# Fitting a nanobody to an acidic helix on a HicB-like antitoxin

A surface rich in carboxylates is awkward to bind, because each one buried gives up its water and needs a polar partner in return. Our target, a HicB-like antitoxin domain-containing protein, poses this problem on a helix where acidic side chains surround a small patch of alanine and leucine, with a strand alongside.

Target sequence: MQRIIKAEIYFDGESYCARTLDIDVFTQGKTLDEVIKNLKEAVALHLEDEVGYGLQGQSSILAMMEVAV

Starting nanobody: QVQLVESGGALVQPGGSLRLSCAASGFTFRSYVMRWYRQAPGKEREWVATIGRRGRYIAYEDSVKGRFTISRDDARNTVYLQMNSLKPEDTAVYYCAKSDSLGPEGIGGNSWGQGTQVTVSS

Folding the sequences together gives this model.
């Protein structure tokens, strides 16, 4: 079964921040590209540590980004 | 006190192979993500490879994928970088890192070794 990890991406005035909703992951980056790269690694490392999780096949991130208008 | 000691760097001809080692002490080695970085003359230190705590997550920078292999031996507190098909552009000082950072791009929280020089020239 594929797992979808839900995340929120936002700019806090200094950095882009990413926080997952379903697991305990938080990361930051100076640019949007950086924070996405960091989030992908942080989520993958978190999933590596979960007992039995490697049996589920591929995982993906579904991200919601806050953009001021 | 955290110590990381890289070794195995050498002068090698293009197409050659080297195996780098990083001996770690002063922390619980198997509890940490380990990474290799490199710094060529006049350039910023760049990420090369990551290995997760369980050795199951492994990732490489695009230019070394297929040529380099990261591994770890938790019994010996050592991380390795096997480098095959070496090219002149691989010339750099190679550093292992105990990662406390938020990702490969964030180097501010890492503990570093002294580095080992790899030179690839004909």
């Amino acid at each position: 079964m594929q797992r979808i990890i839900k995340a929120e991406i936002y700019f806090d005035g200094e950095s882009y921040c990413a926080r997952t909703l379903d697991i305990d992951v938080f990361t930051q980056g100076k640019t949007l590209d950086e924070v996405i790269k960091n989030l992908k690694e942080a989520v993958a490392l978190h999933l590596e540590d979960e007992v039995g999780y490697g049996l589920q096949g591929q995982s993906s991130i579904l991200a919601m980004m806050e953009v001021a208008v | 006190q955290v110590q990381l000691v890289e070794s195995g760097g050498a002068l090698v001809q293009p197409g050659g192979s080297l195996r780098l080692s990083c001996a770690a002490s002063g922390f619980t080695f198997r509890s940490y993500v380990m990474r290799w970085y490199r710094q060529a003359p006049g350039k910023e230190r760049e990420w090369v490879a990551t290995i997760g705590r369980r050795g199951r997550y492994i990732a490489y920078e695009d230019s070394v994928k297929g040529r380099f292999t990261i591994s770890r031996d938790d019994a010996r507190n050592t991380v390795y970088l096997q480098m095959n098909s070496l090219k002149p552009e691989d010339t750099a000082v190679y550093y292992c890192a105990k990662s406390d950072s938020l990702g490969p791009e964030g180097i501010g929280g890492n503990s570093w070794g002294q580095g080992t020089q790899v030179t690839v020239s004909s």

Every structure and effect described here comes from computational prediction, not measurement. Numbering runs sequentially along each chain rather than by an antibody scheme, and residues belong to the nanobody unless marked as the target's. Each variant is compared with the parent sequence, the best design so far. At first that is the starting nanobody, which cannot be placed reliably on the target.

## Variant 1

Tyr57Thr in CDR2 with Glu105Asp in CDR3 ranks worse and is dropped. One edit removes an aromatic ring and the other shortens an acid, but neither design has a dependable pose from which to read a cause.

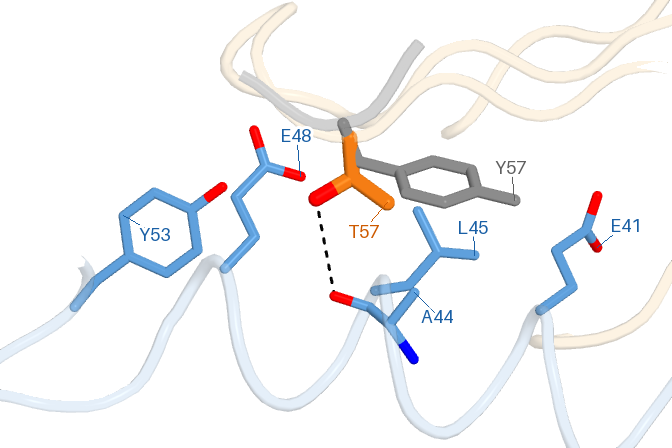
Tyr57Thr near target Glu41, Leu45 and Glu48, with the old side chain gray, the new one orange and target residues blue. These views use one predicted model apiece and draw its polar contacts as dashes; the text counts only contacts that most of the models share.

## Variant 2

Gly55Leu in CDR2 and Leu102Val in CDR3 leave the ranking about level, so the parent sequence stays. Adding bulk to one loop while trimming the other leaves the placement unresolved.

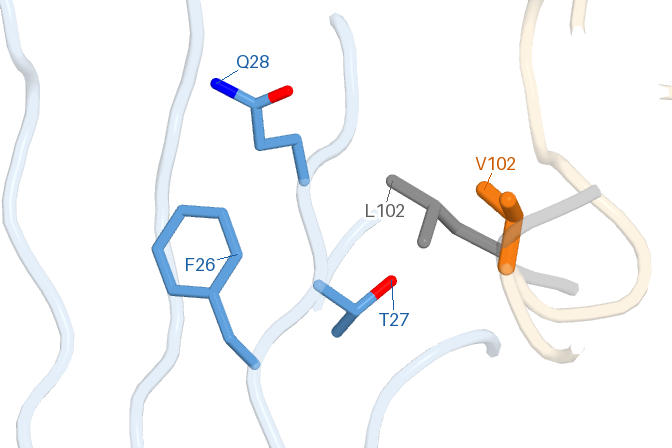
Leu102Val beside target Phe26, Thr27 and Gln28.

## Variant 3

With Gly52Val and Arg54Tyr, the design ranks worse and is set aside. CDR2 loses a flexible glycine and a positive charge. Either could matter against an acidic surface, but there are no trustworthy contacts to check.

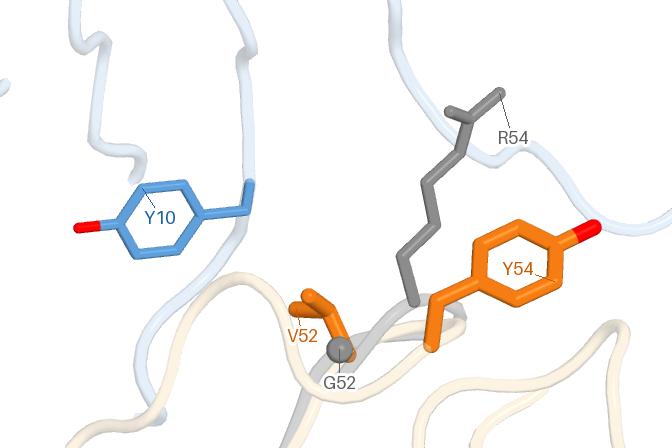
Arg54Tyr and Gly52Val with target Tyr10, the old binder laid onto the new pose.

## Variant 4

Arg30Ser, Arg56Met and Glu105Tyr together rank better, giving a new parent sequence. A credible pose now appears. Met56 lies against target Glu48 and Tyr53, its backbone hydrogen-bonding to that glutamate. Tyr105 rests on target Glu34 and Lys37 and makes a backbone hydrogen bond to target Asn38. Ser30, in CDR1, has no consistent contact.

The two loops thus hold opposite ends of the helix. Replacing an acid with a ring beside target Glu34 plausibly turns repulsion into packing, although this variant cannot separate the three edits.

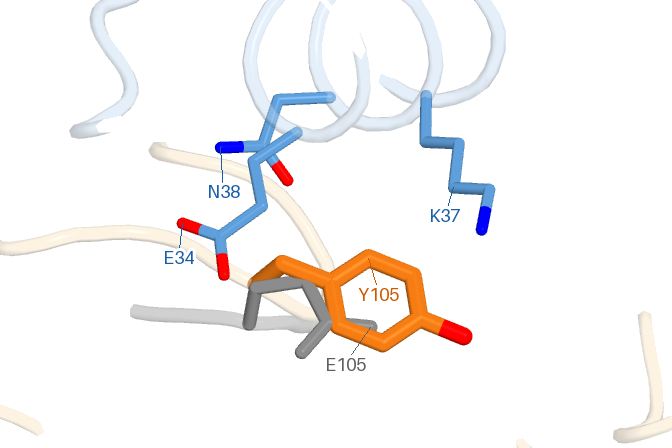
Glu105Tyr with target Glu34, Lys37 and Asn38.

## Variant 5

Gly106Asn ranks better on its own and is carried forward. The CDR3 glycine only grazes target Asn38, whereas asparagine hydrogen-bonds to target Thr27 on the strand. Elsewhere, Tyr57 gains a hydrogen bond to target Glu41 and Ser101 settles against target Leu45, which suggests that the added polar link helps seat both loops.

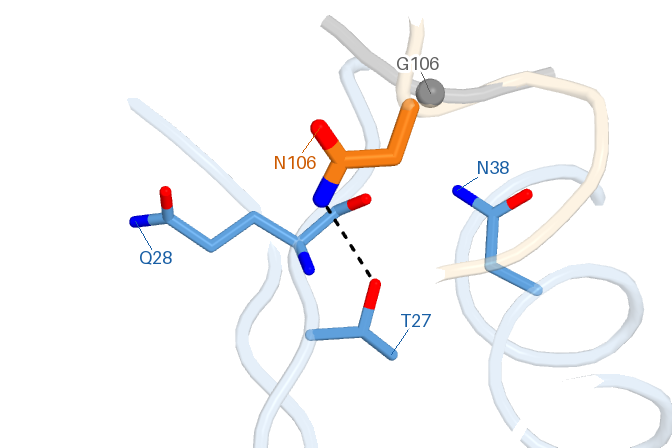
Gly106Asn with target Thr27, Gln28 and Asn38.

## Variant 6

Phe29Val in CDR1 plus Ile58Leu in CDR2 ranks better, and both join the parent sequence. Neither position engages the target consistently, before or after, but the Arg54 backbone gains a hydrogen bond to target Glu48. The benefit is probably indirect, perhaps through loop shape, and could come from either edit.

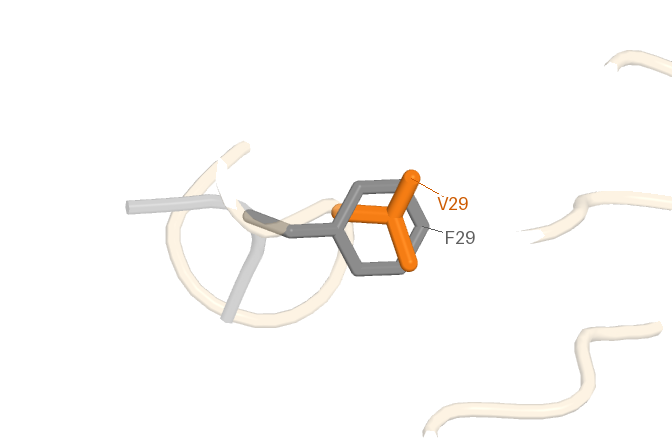
Phe29Val, with no target residue near enough to draw.

## Variant 7

Gly52Lys ranks far worse and is rejected. Glycine just brushes target Leu45 and Glu48, and with lysine the nanobody has no reliable placement. A positive charge looks attractive near these acids, but there is probably too little room for it, or the loop needs glycine's backbone freedom.

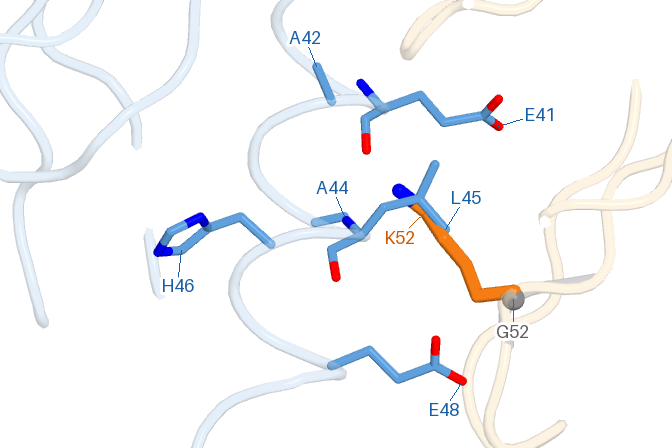
Gly52Lys laid onto the earlier pose, near target Glu41, Leu45 and Glu48.

## Variant 8

Arg54Tyr, this time alone, ranks far worse and is not kept. Arg54 hydrogen-bonds to the main chain of target Glu48 and Glu50, and also holds that Glu48 through packing and its own backbone. With tyrosine the pose becomes uncertain. A single phenolic hydroxyl presumably cannot replace arginine's several donors and positive charge.

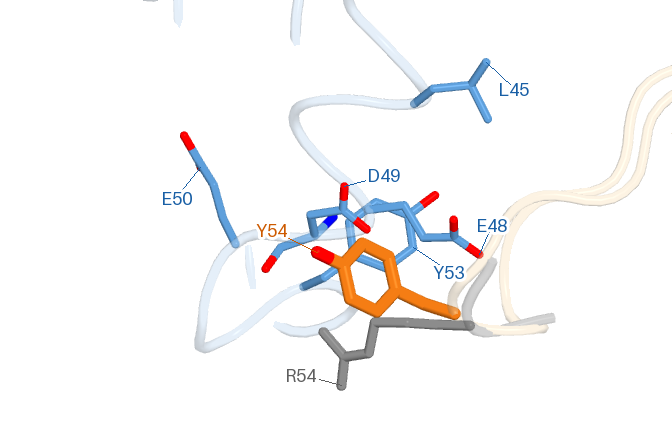
Arg54Tyr laid onto the earlier pose, near target Glu48, Asp49 and Glu50.

## Variant 9

The combination of Ser30Arg, Met56Arg and Ile107Glu ranks worse, leaving the parent sequence in place. Arg56 reproduces methionine's contacts with target Glu48 and Tyr53, while positions 30 and 107 have no lasting contact in either design. Arg54, however, loses its bond to the target Glu48 backbone. That may contribute, but it cannot be traced to one edit.

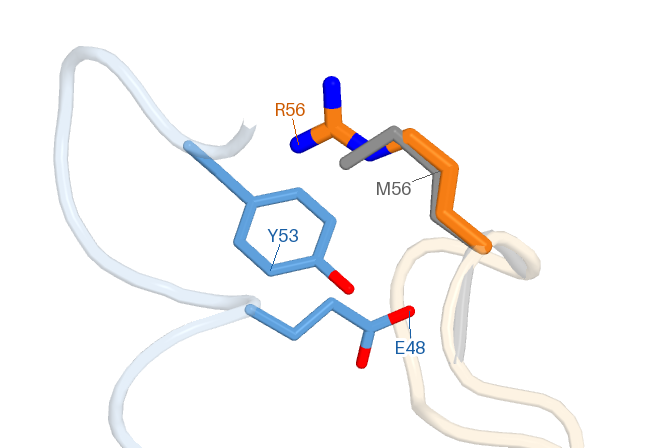
Met56Arg beside target Glu48 and Tyr53.

## Variant 10

Thr50Leu with Leu102Gln ranks far worse and is discarded. Leu50, in CDR2, still touches target Glu41 but lacks threonine's hydrogen bond, and Gln102 loses the backbone bond to target Thr27. The nanobody shifts, parting Tyr57 from target Glu41 and Ser101 from target Leu45. Placing hydrocarbon against a carboxylate is a likely cost, though either edit could drive the movement.

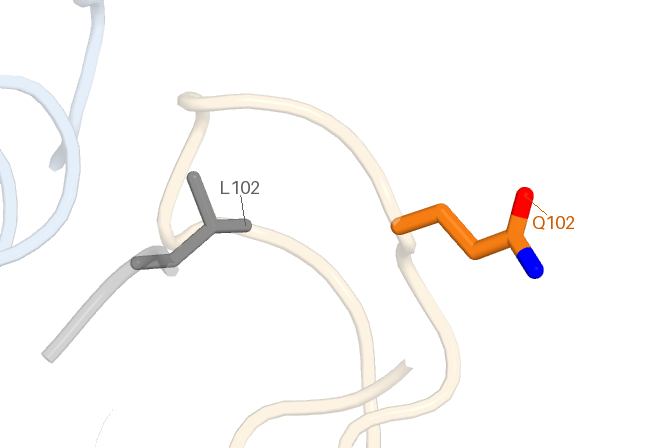
Leu102Gln, the old binder laid onto the new pose, with no target residue close enough to show.

## Variant 11

Met56Arg, Ser101Asp and Asn106Gly rank worse as a set, and none is retained. Arg56 adds a bond to the target Glu48 backbone and Tyr105 gains packing against target Asn38, but Gly106 gives up the bond to target Thr27. Asp101 still meets target Leu45, now putting a charge beside a hydrophobic side chain. These costs may outweigh the added contacts.

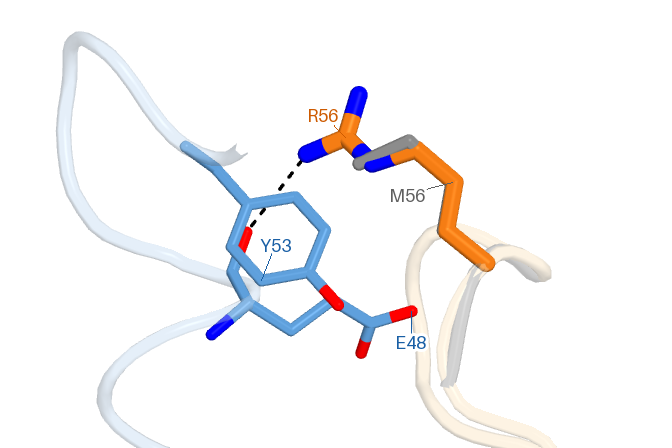
Met56Arg with target Glu48 and Tyr53.

## Variant 12

The single edit Tyr105Asn ranks far worse, so tyrosine stays. Asparagine only skims target Glu34 and Asn38, losing both the ring's packing and the backbone hydrogen bond. Over in CDR2, Tyr57 loses its bond to target Glu41. A broad ring across the aliphatic stems of target Glu34 and Lys37 seems to steady the wider interface.

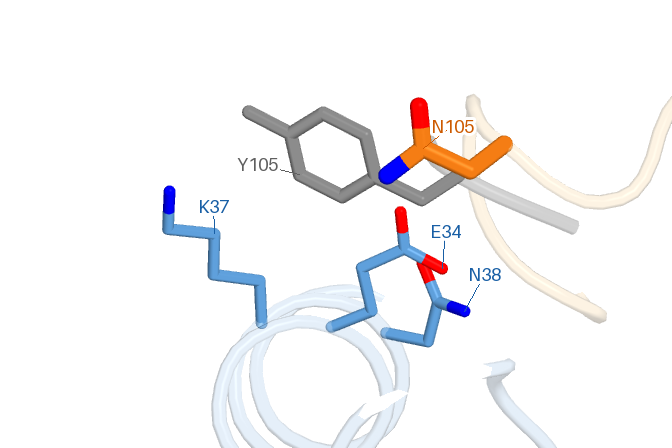
Tyr105Asn near target Glu34, Lys37 and Asn38.

## Variant 13

Met56Ser ranks about the same, and the parent sequence keeps methionine. Serine preserves the backbone bond to target Glu48 and exchanges packing against target Glu48 and Tyr53 for a side-chain hydrogen bond to the glutamate. Arg54 also gains a bond to the target Asp49 backbone. The polar gains apparently offset the lost packing.

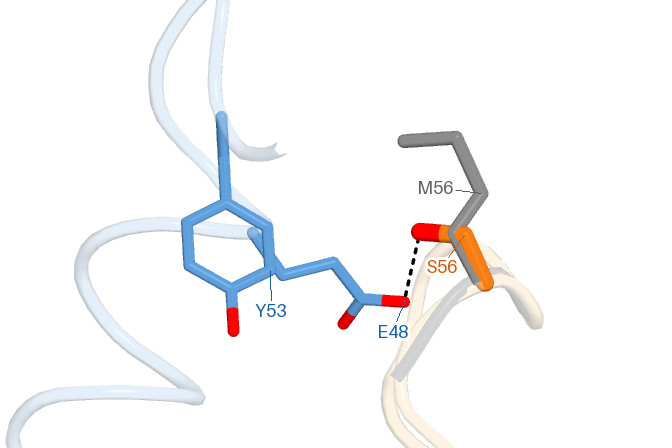
Met56Ser beside target Glu48 and Tyr53.

## Variant 14

With Thr50Asn alone, the design ranks far worse and is dropped. Threonine both hydrogen-bonds to and nestles against target Glu41, whereas asparagine hardly meets it. The Arg54 backbone also loses its bond to target Glu48. Polarity alone appears insufficient here, and together with the leucine variant this suggests that threonine's shape and hydroxyl both count.

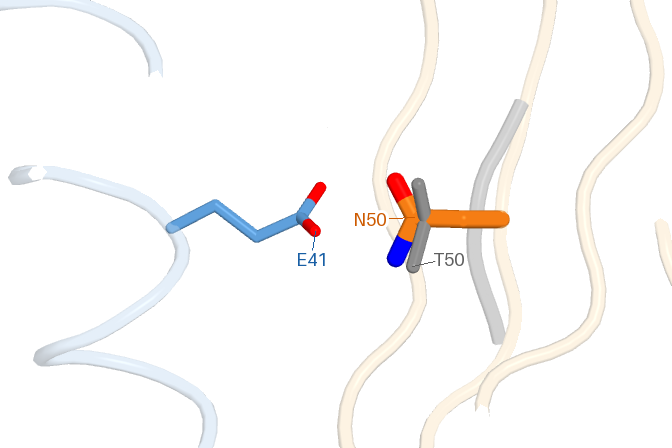
Thr50Asn next to target Glu41.

## Variant 15

Gly52Asn and Tyr57Gly together rank far worse and are not adopted. In the parent sequence, Tyr57 spans target Glu41, Ala44, Leu45 and Glu48, bonding to the first through its hydroxyl and the last through its backbone. The variant has no dependable pose. Removing that ring or crowding position 52 could each be responsible.

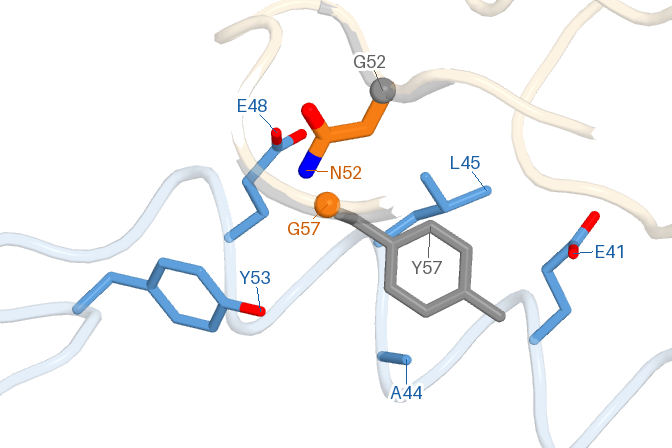
Tyr57Gly and Gly52Asn laid onto the earlier pose, near target Glu41, Ala44, Leu45 and Glu48.

## Variant 16

A variant carrying Met56Leu, Tyr57Asp and Leu102Asn ranks far worse and is rejected. Its placement is too uncertain to read contacts from. In the parent pose, Asp57 would sit between target Glu41 and Glu48, so repulsion is a reasonable suspect, though the other edits may contribute.

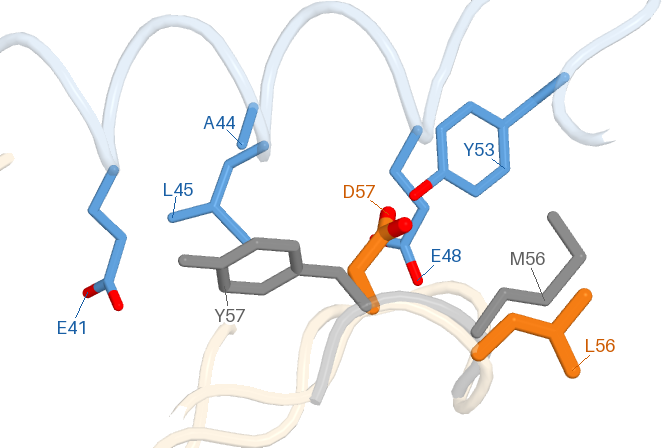
Tyr57Asp and Met56Leu laid onto the earlier pose, near target Glu41, Glu48 and Tyr53.

## Variant 17

Met56Leu, Tyr57Ile and Leu102Tyr rank worse, and the parent sequence stands. Leu56 and Tyr102 keep their predecessors' contacts, and Tyr105 adds packing against target Asn38. Ile57 still covers target Ala44, Leu45 and Glu48 but no longer reaches target Glu41. An aliphatic side chain seems to do only the nonpolar part of tyrosine's job, though that edit is not isolated.

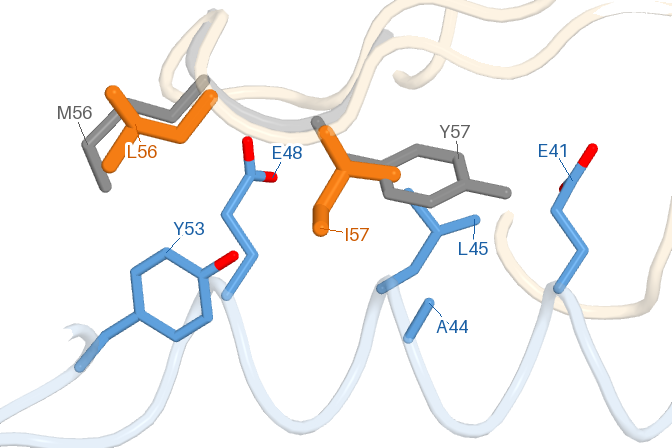
Tyr57Ile and Met56Leu with target Glu41, Ala44, Leu45, Glu48 and Tyr53.

## Variant 18

Pairing Arg35Phe with Tyr57Asn ranks far worse, and neither is kept. In the parent sequence, Arg35 of CDR1 forms a salt bridge with target Glu41, the carboxylate that Tyr57 also holds. The variant cannot be placed with confidence, plausibly because that acid loses two partners at once.

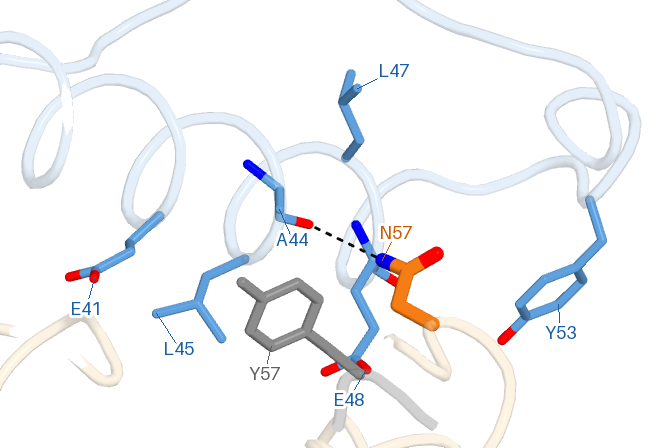
Tyr57Asn laid onto the earlier pose, near target Glu41, Ala44, Leu45 and Glu48.

## Variant 19

Ser101Phe with Leu102His ranks worse and is set aside. Phe101 reaches target Asp49 as well as target Leu45, and His102 retains the backbone bond to target Thr27. Yet the hydrogen bonds from Tyr57 to target Glu41 and from Asn106 to target Thr27 disappear. Extra bulk in CDR3 may push these partners out of alignment.

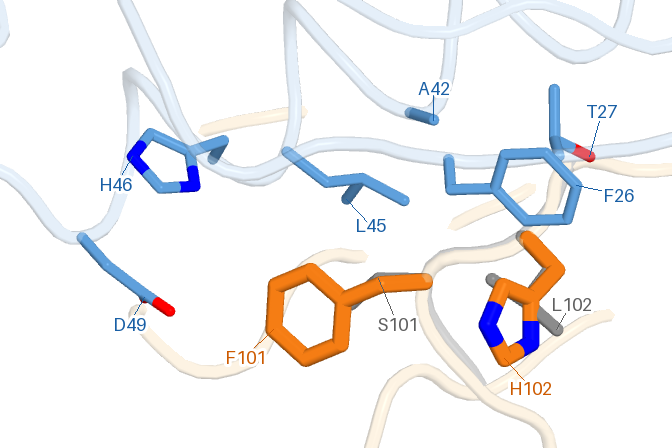
Leu102His and Ser101Phe with target Phe26, Thr27, Leu45 and Asp49.

## What this target wants from a binder

The best design is variant 6, which ranks far better than the start and has a confidently predicted interface. It carries Phe29Val, Arg30Ser, Arg56Met, Ile58Leu, Glu105Tyr and Gly106Asn.

Final sequence: QVQLVESGGALVQPGGSLRLSCAASGFTVSSYVMRWYRQAPGKEREWVATIGRRGMYLAYEDSVKGRFTISRDDARNTVYLQMNSLKPEDTAVYYCAKSDSLGPYNIGGNSWGQGTQVTVSS

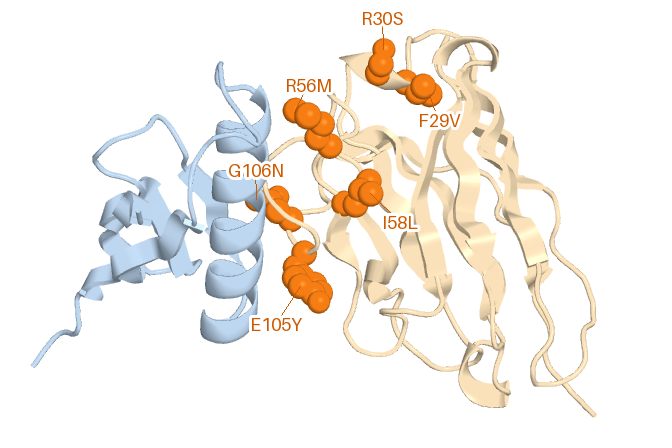
The final complex, with the target pale blue, the binder pale orange and side chains that differ from the start as orange spheres.

The predictions favor well-placed partners for two target glutamates. Target Glu41 takes a positive charge from Arg35 and hydroxyls from Thr50 and Tyr57, whose ring also covers target Ala44 and Leu45. Target Glu48 is cradled by the CDR2 backbone from Arg53 to Tyr57, while Arg53 pairs with target Asp49 and Arg54 donates to the main chain at the helix end. This loop fares best with glycine at 52, whereas position 56 accepts methionine or serine.

In CDR3, the predictions favor an aromatic ring at 105 against target Glu34 and Lys37, an amide at 106 for target Thr27, and probably a small neutral residue at 101. Leu102 holds the strand through its backbone.

The changes to avoid are enlarging Gly52, replacing Thr50 or Arg54, and removing the ring from Tyr57 or Tyr105. Extra positive charge or bulk is no shortcut to better predicted binding, especially where it disturbs the existing hydrogen bonds.